The starting design is a 71-residue minibinder that lies against its target, a reverse transcriptase-like protein, using two helices and the loop between them.

Target sequence: MRLVLYADGAARGNPGPAGAGAVLYDEKGKLLAELAHPLGRATNNVAEYSALILGLEEAKRRGATAVDVRMDSLLVVQQMRGLWRIKHPGLVPLALRAGQLLASFPEREIHHVPREENSAADELSNRAIDEGEITA

Starting design: NNLIIKMLKIIEEEKKKIAKYLNKSAGESAEKEGLKDGDDSSDTDEKFNKQFRLWVELFAIYSILEKKLNQ

A model of the two together, with the target as the first chain:
Amino acid sequence: MRLVLYADGAARGNPGPAGAGAVLYDEKGKLLAELAHPLGRATNNVAEYSALILGLEEAKRRGATAVDVRMDSLLVVQQMRGLWRIKHPGLVPLALRAGQLLASFPEREIHHVPREENSAADELSNRAIDEGEITA
Amino acid sequence: NNLIIKMLKIIEEEKKKIAKYLNKSAGESAEKEGLKDGDDSSDTDEKFNKQFRLWVELFAIYSILEKKLNQ
């Protein structure tokens, strides 16, 4: 089963209140899951990685054997492709976890998409921040 | 099965060595520059990047071997 994952992290401040958003579709474009998870205070890049992990964990829980990841964070995409060095120690554990999850899918891809093509995940990441503020 | 178990053990050892290298390398860079996680992310350190890619590939191999062991 092949799934398409859109992921986005949001932070209001760097660091600031942050949230992770992820959307899973099947290969026919059917919506399977919408994920929103508050992160407390985090940097934008921590939020981006957290969203990737959130979506990959759900894809694996659903039994996906192939995943096509799409994110508007060029940093995360290039670091996951092993093309850009991970310089910040706070990101290394997250990158290793995300890399481990990606590697667990027999077929895996990760692509950069324009911000305009990632609006659903962006809405969920912001919803996560708002919900975290309500429940706090 | 004994061969597969031995291969999994070797892969575990290599993953630990690589993770230690990646964490130490990032810590040294951050200490030197006082970097924030979003300040400079375009560095193309080929040694670091090769180790990260190897770490990912070892997990892919580990997953395949583990699945075969459970079959």
């Amino acid at each position: 089963m092949r799934l398409v994952l859109y992921a986005d992290g949001a932070a209001r401040g760097n660091p600031g209140p942050a949230g992770a958003g992820a959307v899973l579709y099947d290969e026919k474009g059917k919506l399977l899951a919408e994920l929103a998870h508050p992160l407390g205070r985090a940097t934008n890049n921590v939020a981006e990685y957290s969203a990737l992990i959130l979506g990959l964990e759900e894809a694996k829980r659903r039994g996906a054997t192939a995943v096509d990841v799409r994110m508007d964070s060029l940093l995360v995409v290039q670091q996951m492709r092993g093309l850009w060095r991970i310089k910040h120690p706070g990101l290394v554990p997250l990158a290793l976890r995300a890399g481990q999850l990606l590697a667990s899918f027999p077929e895996r891809e990760i692509h950069h998409v324009p911000r305009e093509e990632n609006s659903a995940a962006d809405e969920l990441s912001n919803r996560a921040i708002d919900e975290g503020e309500i429940t706090a | 099965n004994n061969l597969i178990i031995k291969m999994l053990k070797i892969i575990e050892e290599e993953k630990k060595k690589i993770a230690k290298y990646l964490n130490k390398s990032a810590g040294e860079s951050a200490e030197k520059e006082g970097l924030k996680d979003g300040d400079d992310s375009s560095d193309t350190d080929e040694k670091f990047n090769k180790q990260f890619r190897l770490w990912v590939e070892l997990f892919a191999i580990y997953s395949i071997l583990e699945k075969k062991l459970n079959q």

The binder's first helix passes over target K87, P89 and V92. Its acidic loop meets target R85 and K87 and reaches toward T43 and N45. Its second helix sets F48, F52 and W55 along a nonpolar patch that includes target M80, I86, A95 and L96. Every structure and outcome here is a prediction, with no affinity measurement behind it.

## Variant 1: L35R

The loop replacement L35R leaves predicted binding about the same. Leucine rests against target K87, whereas arginine brings a positive charge near that lysine, an unpromising pairing that appears to be tolerated. The starting design remains the running best.

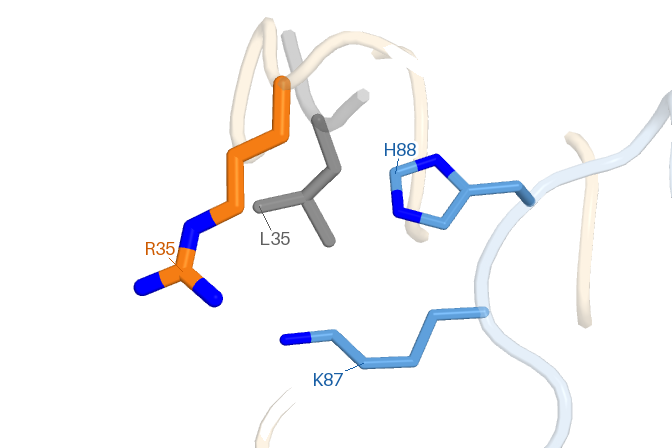
L35R near target K87 and H88, with the old side chain gray, the new one orange and target residues blue. The close-ups each come from a single predicted structure, whose polar contacts are dashed; a bond that most other predictions lack is treated as absent in the text.

## Variant 2: N23M and G38Y

Together, N23M in the first helix and G38Y in the loop outperform the start in silico. Asparagine touches only target V92, while the longer, nonpolar methionine spans P89, V92 and P93. Glycine grazes target N45, while tyrosine lies against N14 and T43. Either added surface could explain the gain, and both replacements carry forward.

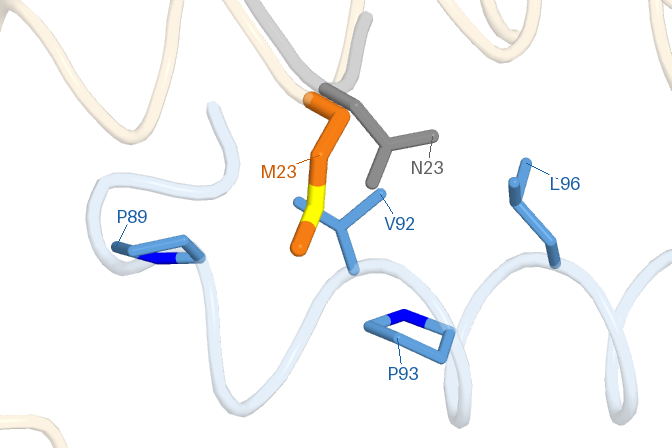
N23M beside target P89, V92, P93 and L96.

## Variant 3: A26L

A26L brings a large predicted loss and is dropped. In the first helix, alanine sits against target H88 and P89. The leucine variant cannot be placed reliably on the target, so crowding by the larger side chain is only a plausible guess.

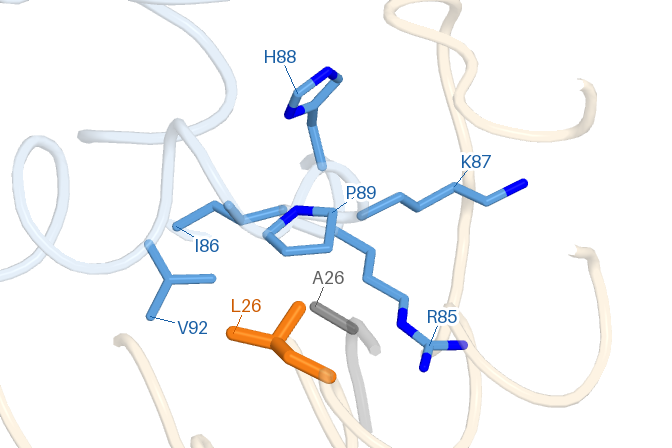
A26L with target R85 through P89 and V92.

## Variant 4: G27K

With G27K, the modelled interface improves, giving a new running best. Glycine scarcely reaches target P89, but lysine rests on its ring. The benefit may come from this contact or from steadying the first helix, since glycine favors helices poorly. Elsewhere, binder E57 gains a salt bridge to target R108.

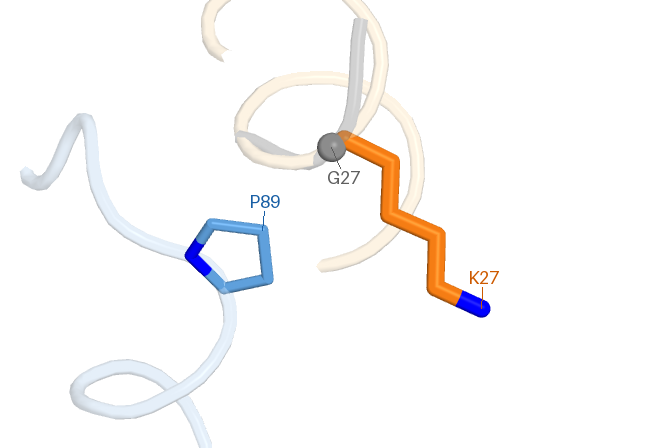
G27K next to target P89.

## Variant 5: Y38G

Restoring the loop glycine with Y38G underperforms in silico, so tyrosine stays. In the running best it only brushes target N14 and N45, and glycine makes similarly little contact. However, neighboring binder D37 loses hydrogen bonds to target T43 and N45, which suggests an indirect effect on loop shape.

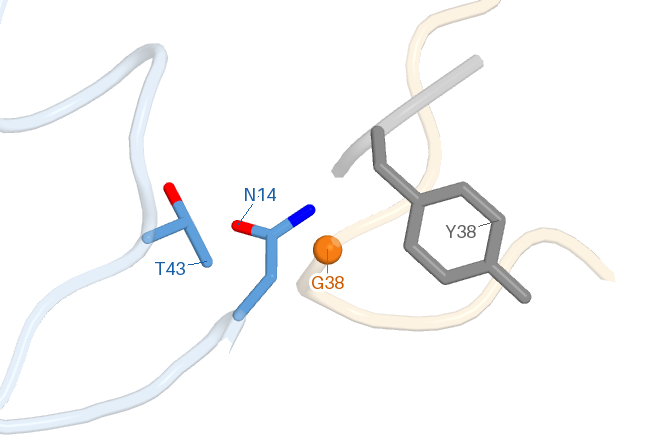
Y38G near target N14 and T43, with the old binder overlaid on the new pose.

## Variant 6: K27M

K27M makes no appreciable difference in silico, and lysine is retained. Both side chains reach from the first helix to target P89, so this position probably has no particular need for a positive charge.

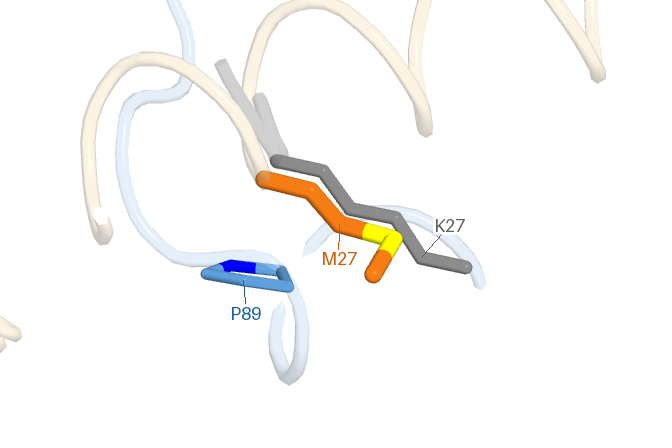
K27M alongside target P89.

## Variant 7: F59S

F59S, in the second helix, is expected to help and joins the running best. Serine keeps phenylalanine's contact with target Q100, and binder K15 gains a hydrogen bond to that glutamine. A small polar side chain may leave the amide more accessible. Farther away, binder S29 and T44 gain hydrogen bonds to target R85 and the L83 backbone, respectively, while binder E57 loses its salt bridge.

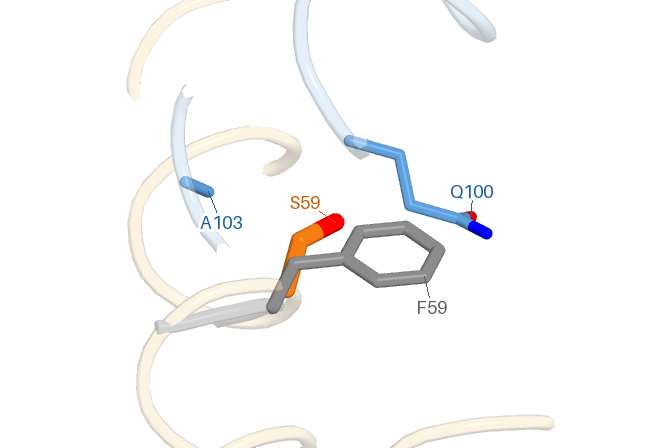
F59S facing target Q100 and A103.

## Variant 8: L22W

The modelled interface deteriorates sharply with L22W, which is discarded. From the first helix, leucine skims target V92 and L96, whereas tryptophan presses against both and against I86. Meanwhile, binder N49 loses its contact with target G82 and its hydrogen bond to the L83 backbone. The bulky ring may make its own contacts at the expense of the surrounding fit.

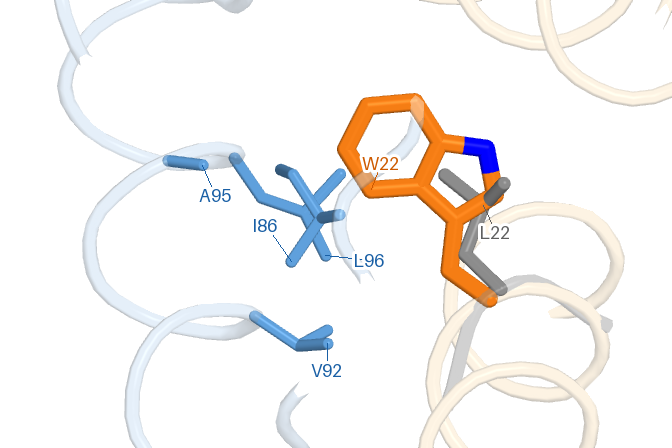
L22W among target I86, V92, A95 and L96.

## Variant 9: A26G

A26G is expected to hurt, so alanine remains. Without the methyl group, the contact with target P89 becomes marginal, and binder M23 loses that proline too. Taken with A26L, this suggests a snug site where alanine fills the space while supporting the helix.

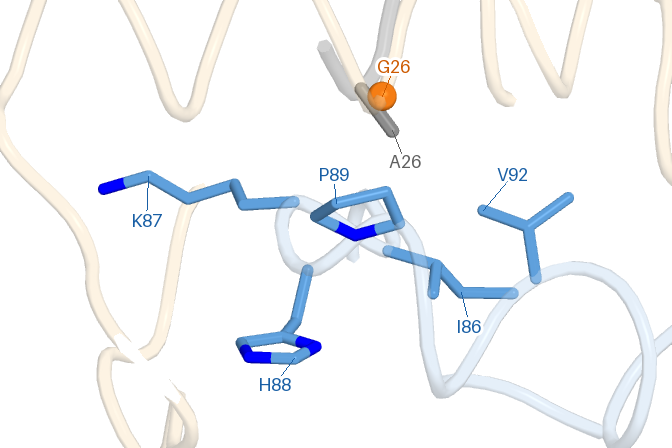
A26G opposite target I86 through P89 and V92.

## Variant 10: F52L and S59H

Pairing F52L with S59H in the second helix underperforms by a wide margin in silico, and neither is kept. Phenylalanine covers target M80, A95 and L96, while leucine hardly reaches I86 and L96. Histidine keeps serine's contact with target Q100 and adds a hydrogen bond, but binder K15 loses its own. Reduced nonpolar packing is a likely cause, although the two replacements are not tested separately.

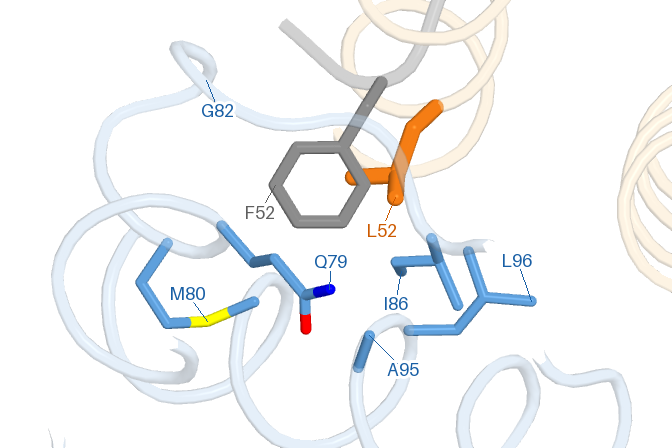
F52L amid target M80, I86, A95 and L96.

## Variant 11: D39G and S41D

The loop pair D39G and S41D comes out level with the running best in silico and is not adopted. Glycine gives up aspartate's hydrogen bonds to target T43 and N45, and position 41 loses its contact with target K87. Both new residues merely graze target W84. The contacts do not explain why these losses cost so little.

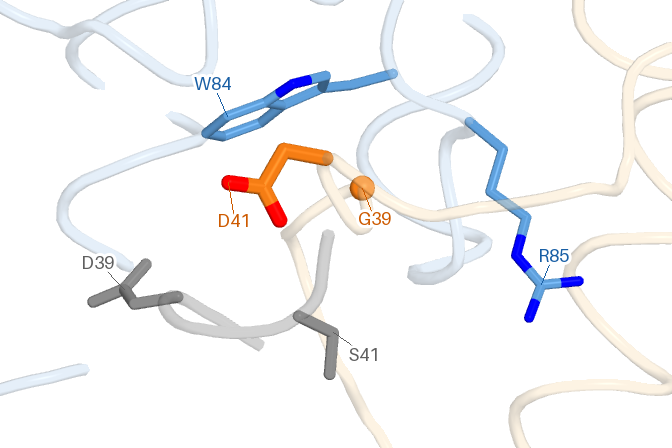
D39G and S41D near target W84 and R85, with the old binder overlaid on the new pose.

## Variant 12: D39T

Predicted binding holds steady with D39T, and aspartate stays. Threonine lacks the hydrogen bonds to target T43 and N45, only brushing N45 and H88. Exposed hydrogen bonds compete with water, which may be why both replacements at this position are tolerated.

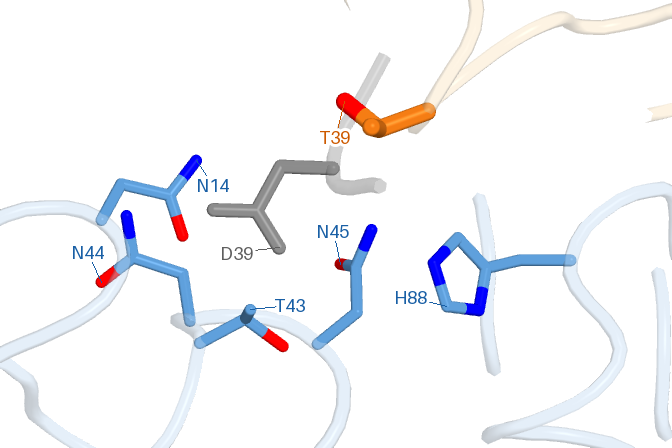
D39T near target N14, T43, N45 and H88.

## Variant 13: D43Y and F48Y

Combining D43Y in the loop with F48Y in the second helix yields neither a predicted gain nor a loss, so the running best stands. Binder Y43 still touches target R85 and K87 but forfeits both salt bridges and a backbone hydrogen bond. Binder Y48 preserves the ring's contacts with target R85 and I86 and adds a hydrogen bond to the I86 backbone. The effects may cancel, or both may be small.

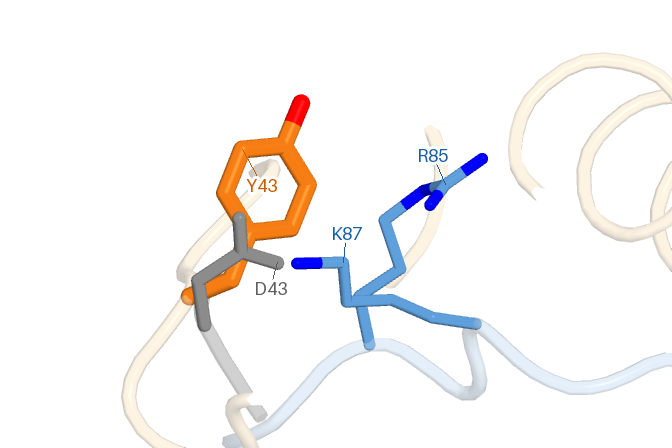
D43Y beside target R85 and K87.

## Variant 14: F48Y and S59L

F48Y with S59L produces a predicted loss, and the pair is set aside. Tyrosine again bonds to the target I86 backbone. Leucine reaches target A103 as well as Q100, but the hydrogen bonds from binder K15, S29 and T44 disappear. The K15 bond is thus absent with all three larger residues at position 59, which casts suspicion on leucine without isolating its effect.

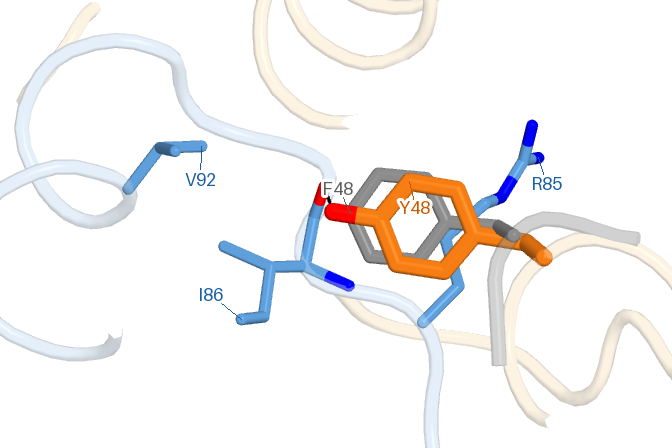
F48Y against target R85, I86 and V92.

## Variant 15: Y38G

Y38G, now in a design carrying S59, leaves the modelled interface about as good as before and is not retained. The backbone hydrogen bond from position 38 shifts from target N45 to N14, and binder S41 gains a hydrogen bond to target K87. Since the same replacement underperforms in variant 5, its effect seems to depend on how the loop is seated.

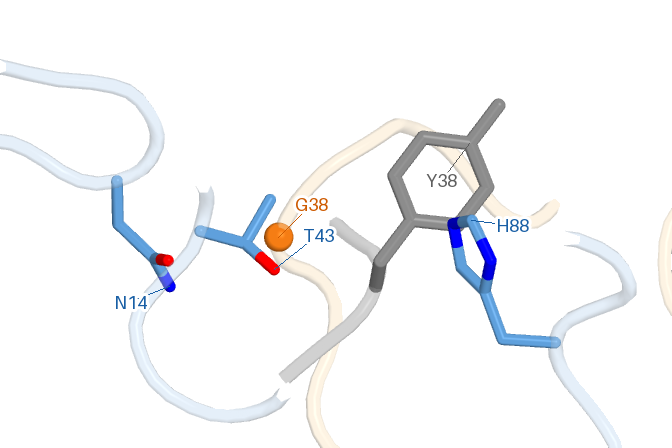
Y38G with target N14, T43 and H88.

## Variant 16: D40Q

D40Q is predicted to be neutral, leaving the running best unchanged. Aspartate makes only glancing contact with target N45, as glutamine does with target L75, so this loop position appears to contribute little directly.

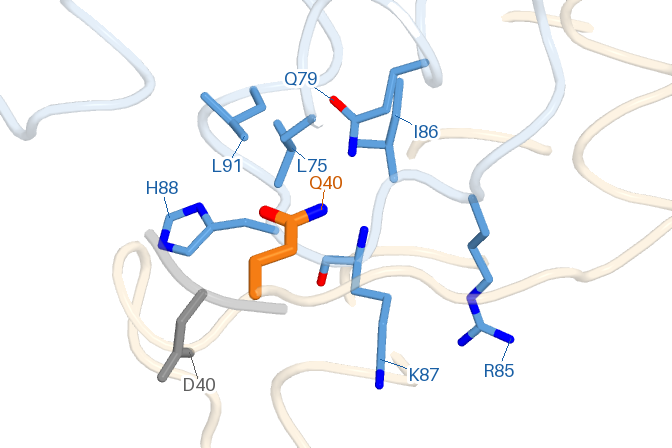
D40Q with target L75, Q79, K87 and H88.

## The resulting design

The overall best is variant 7, carrying N23M, G27K, G38Y and F59S. It far outperforms the start in silico, and its interface is modelled with confidence.

Final sequence: NNLIIKMLKIIEEEKKKIAKYLMKSAKESAEKEGLKDYDDSSDTDEKFNKQFRLWVELSAIYSILEKKLNQ

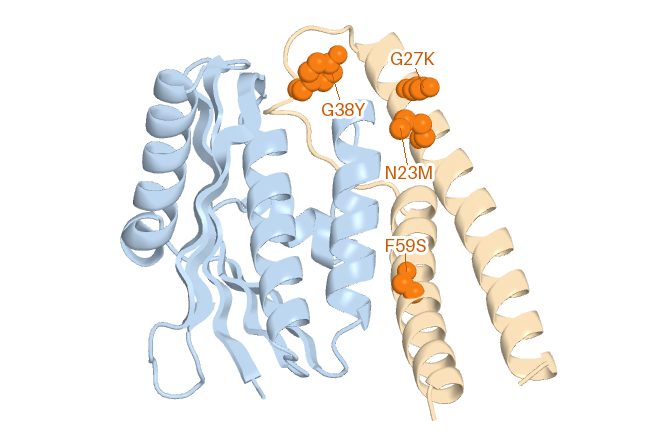
The final complex, with the target pale blue, the binder pale orange and the side chains that differ from the start as orange spheres.

The predictions favor close nonpolar contact between the first helix and target P89, V92 and P93. Binder position 26 does best with alanine, and position 27 with a long side chain, either lysine or methionine. M23 covers this patch too, though its predicted gain is shared with G38Y.

On the second helix, the favored design keeps aromatic F48, F52 and W55 over target I86, M80 and L96, while binder N49 and R53 hydrogen-bond to the target backbone at G82, L83 and R85. Small, polar serine is preferred at binder position 59, opposite target Q100.

The binder's loop offers acidic partners to target R85 and K87 but tolerates several replacements. The helices look less forgiving: the predictions argue against tryptophan at 22, leucine or glycine at 26 and, less certainly, shrinking F52 or enlarging S59.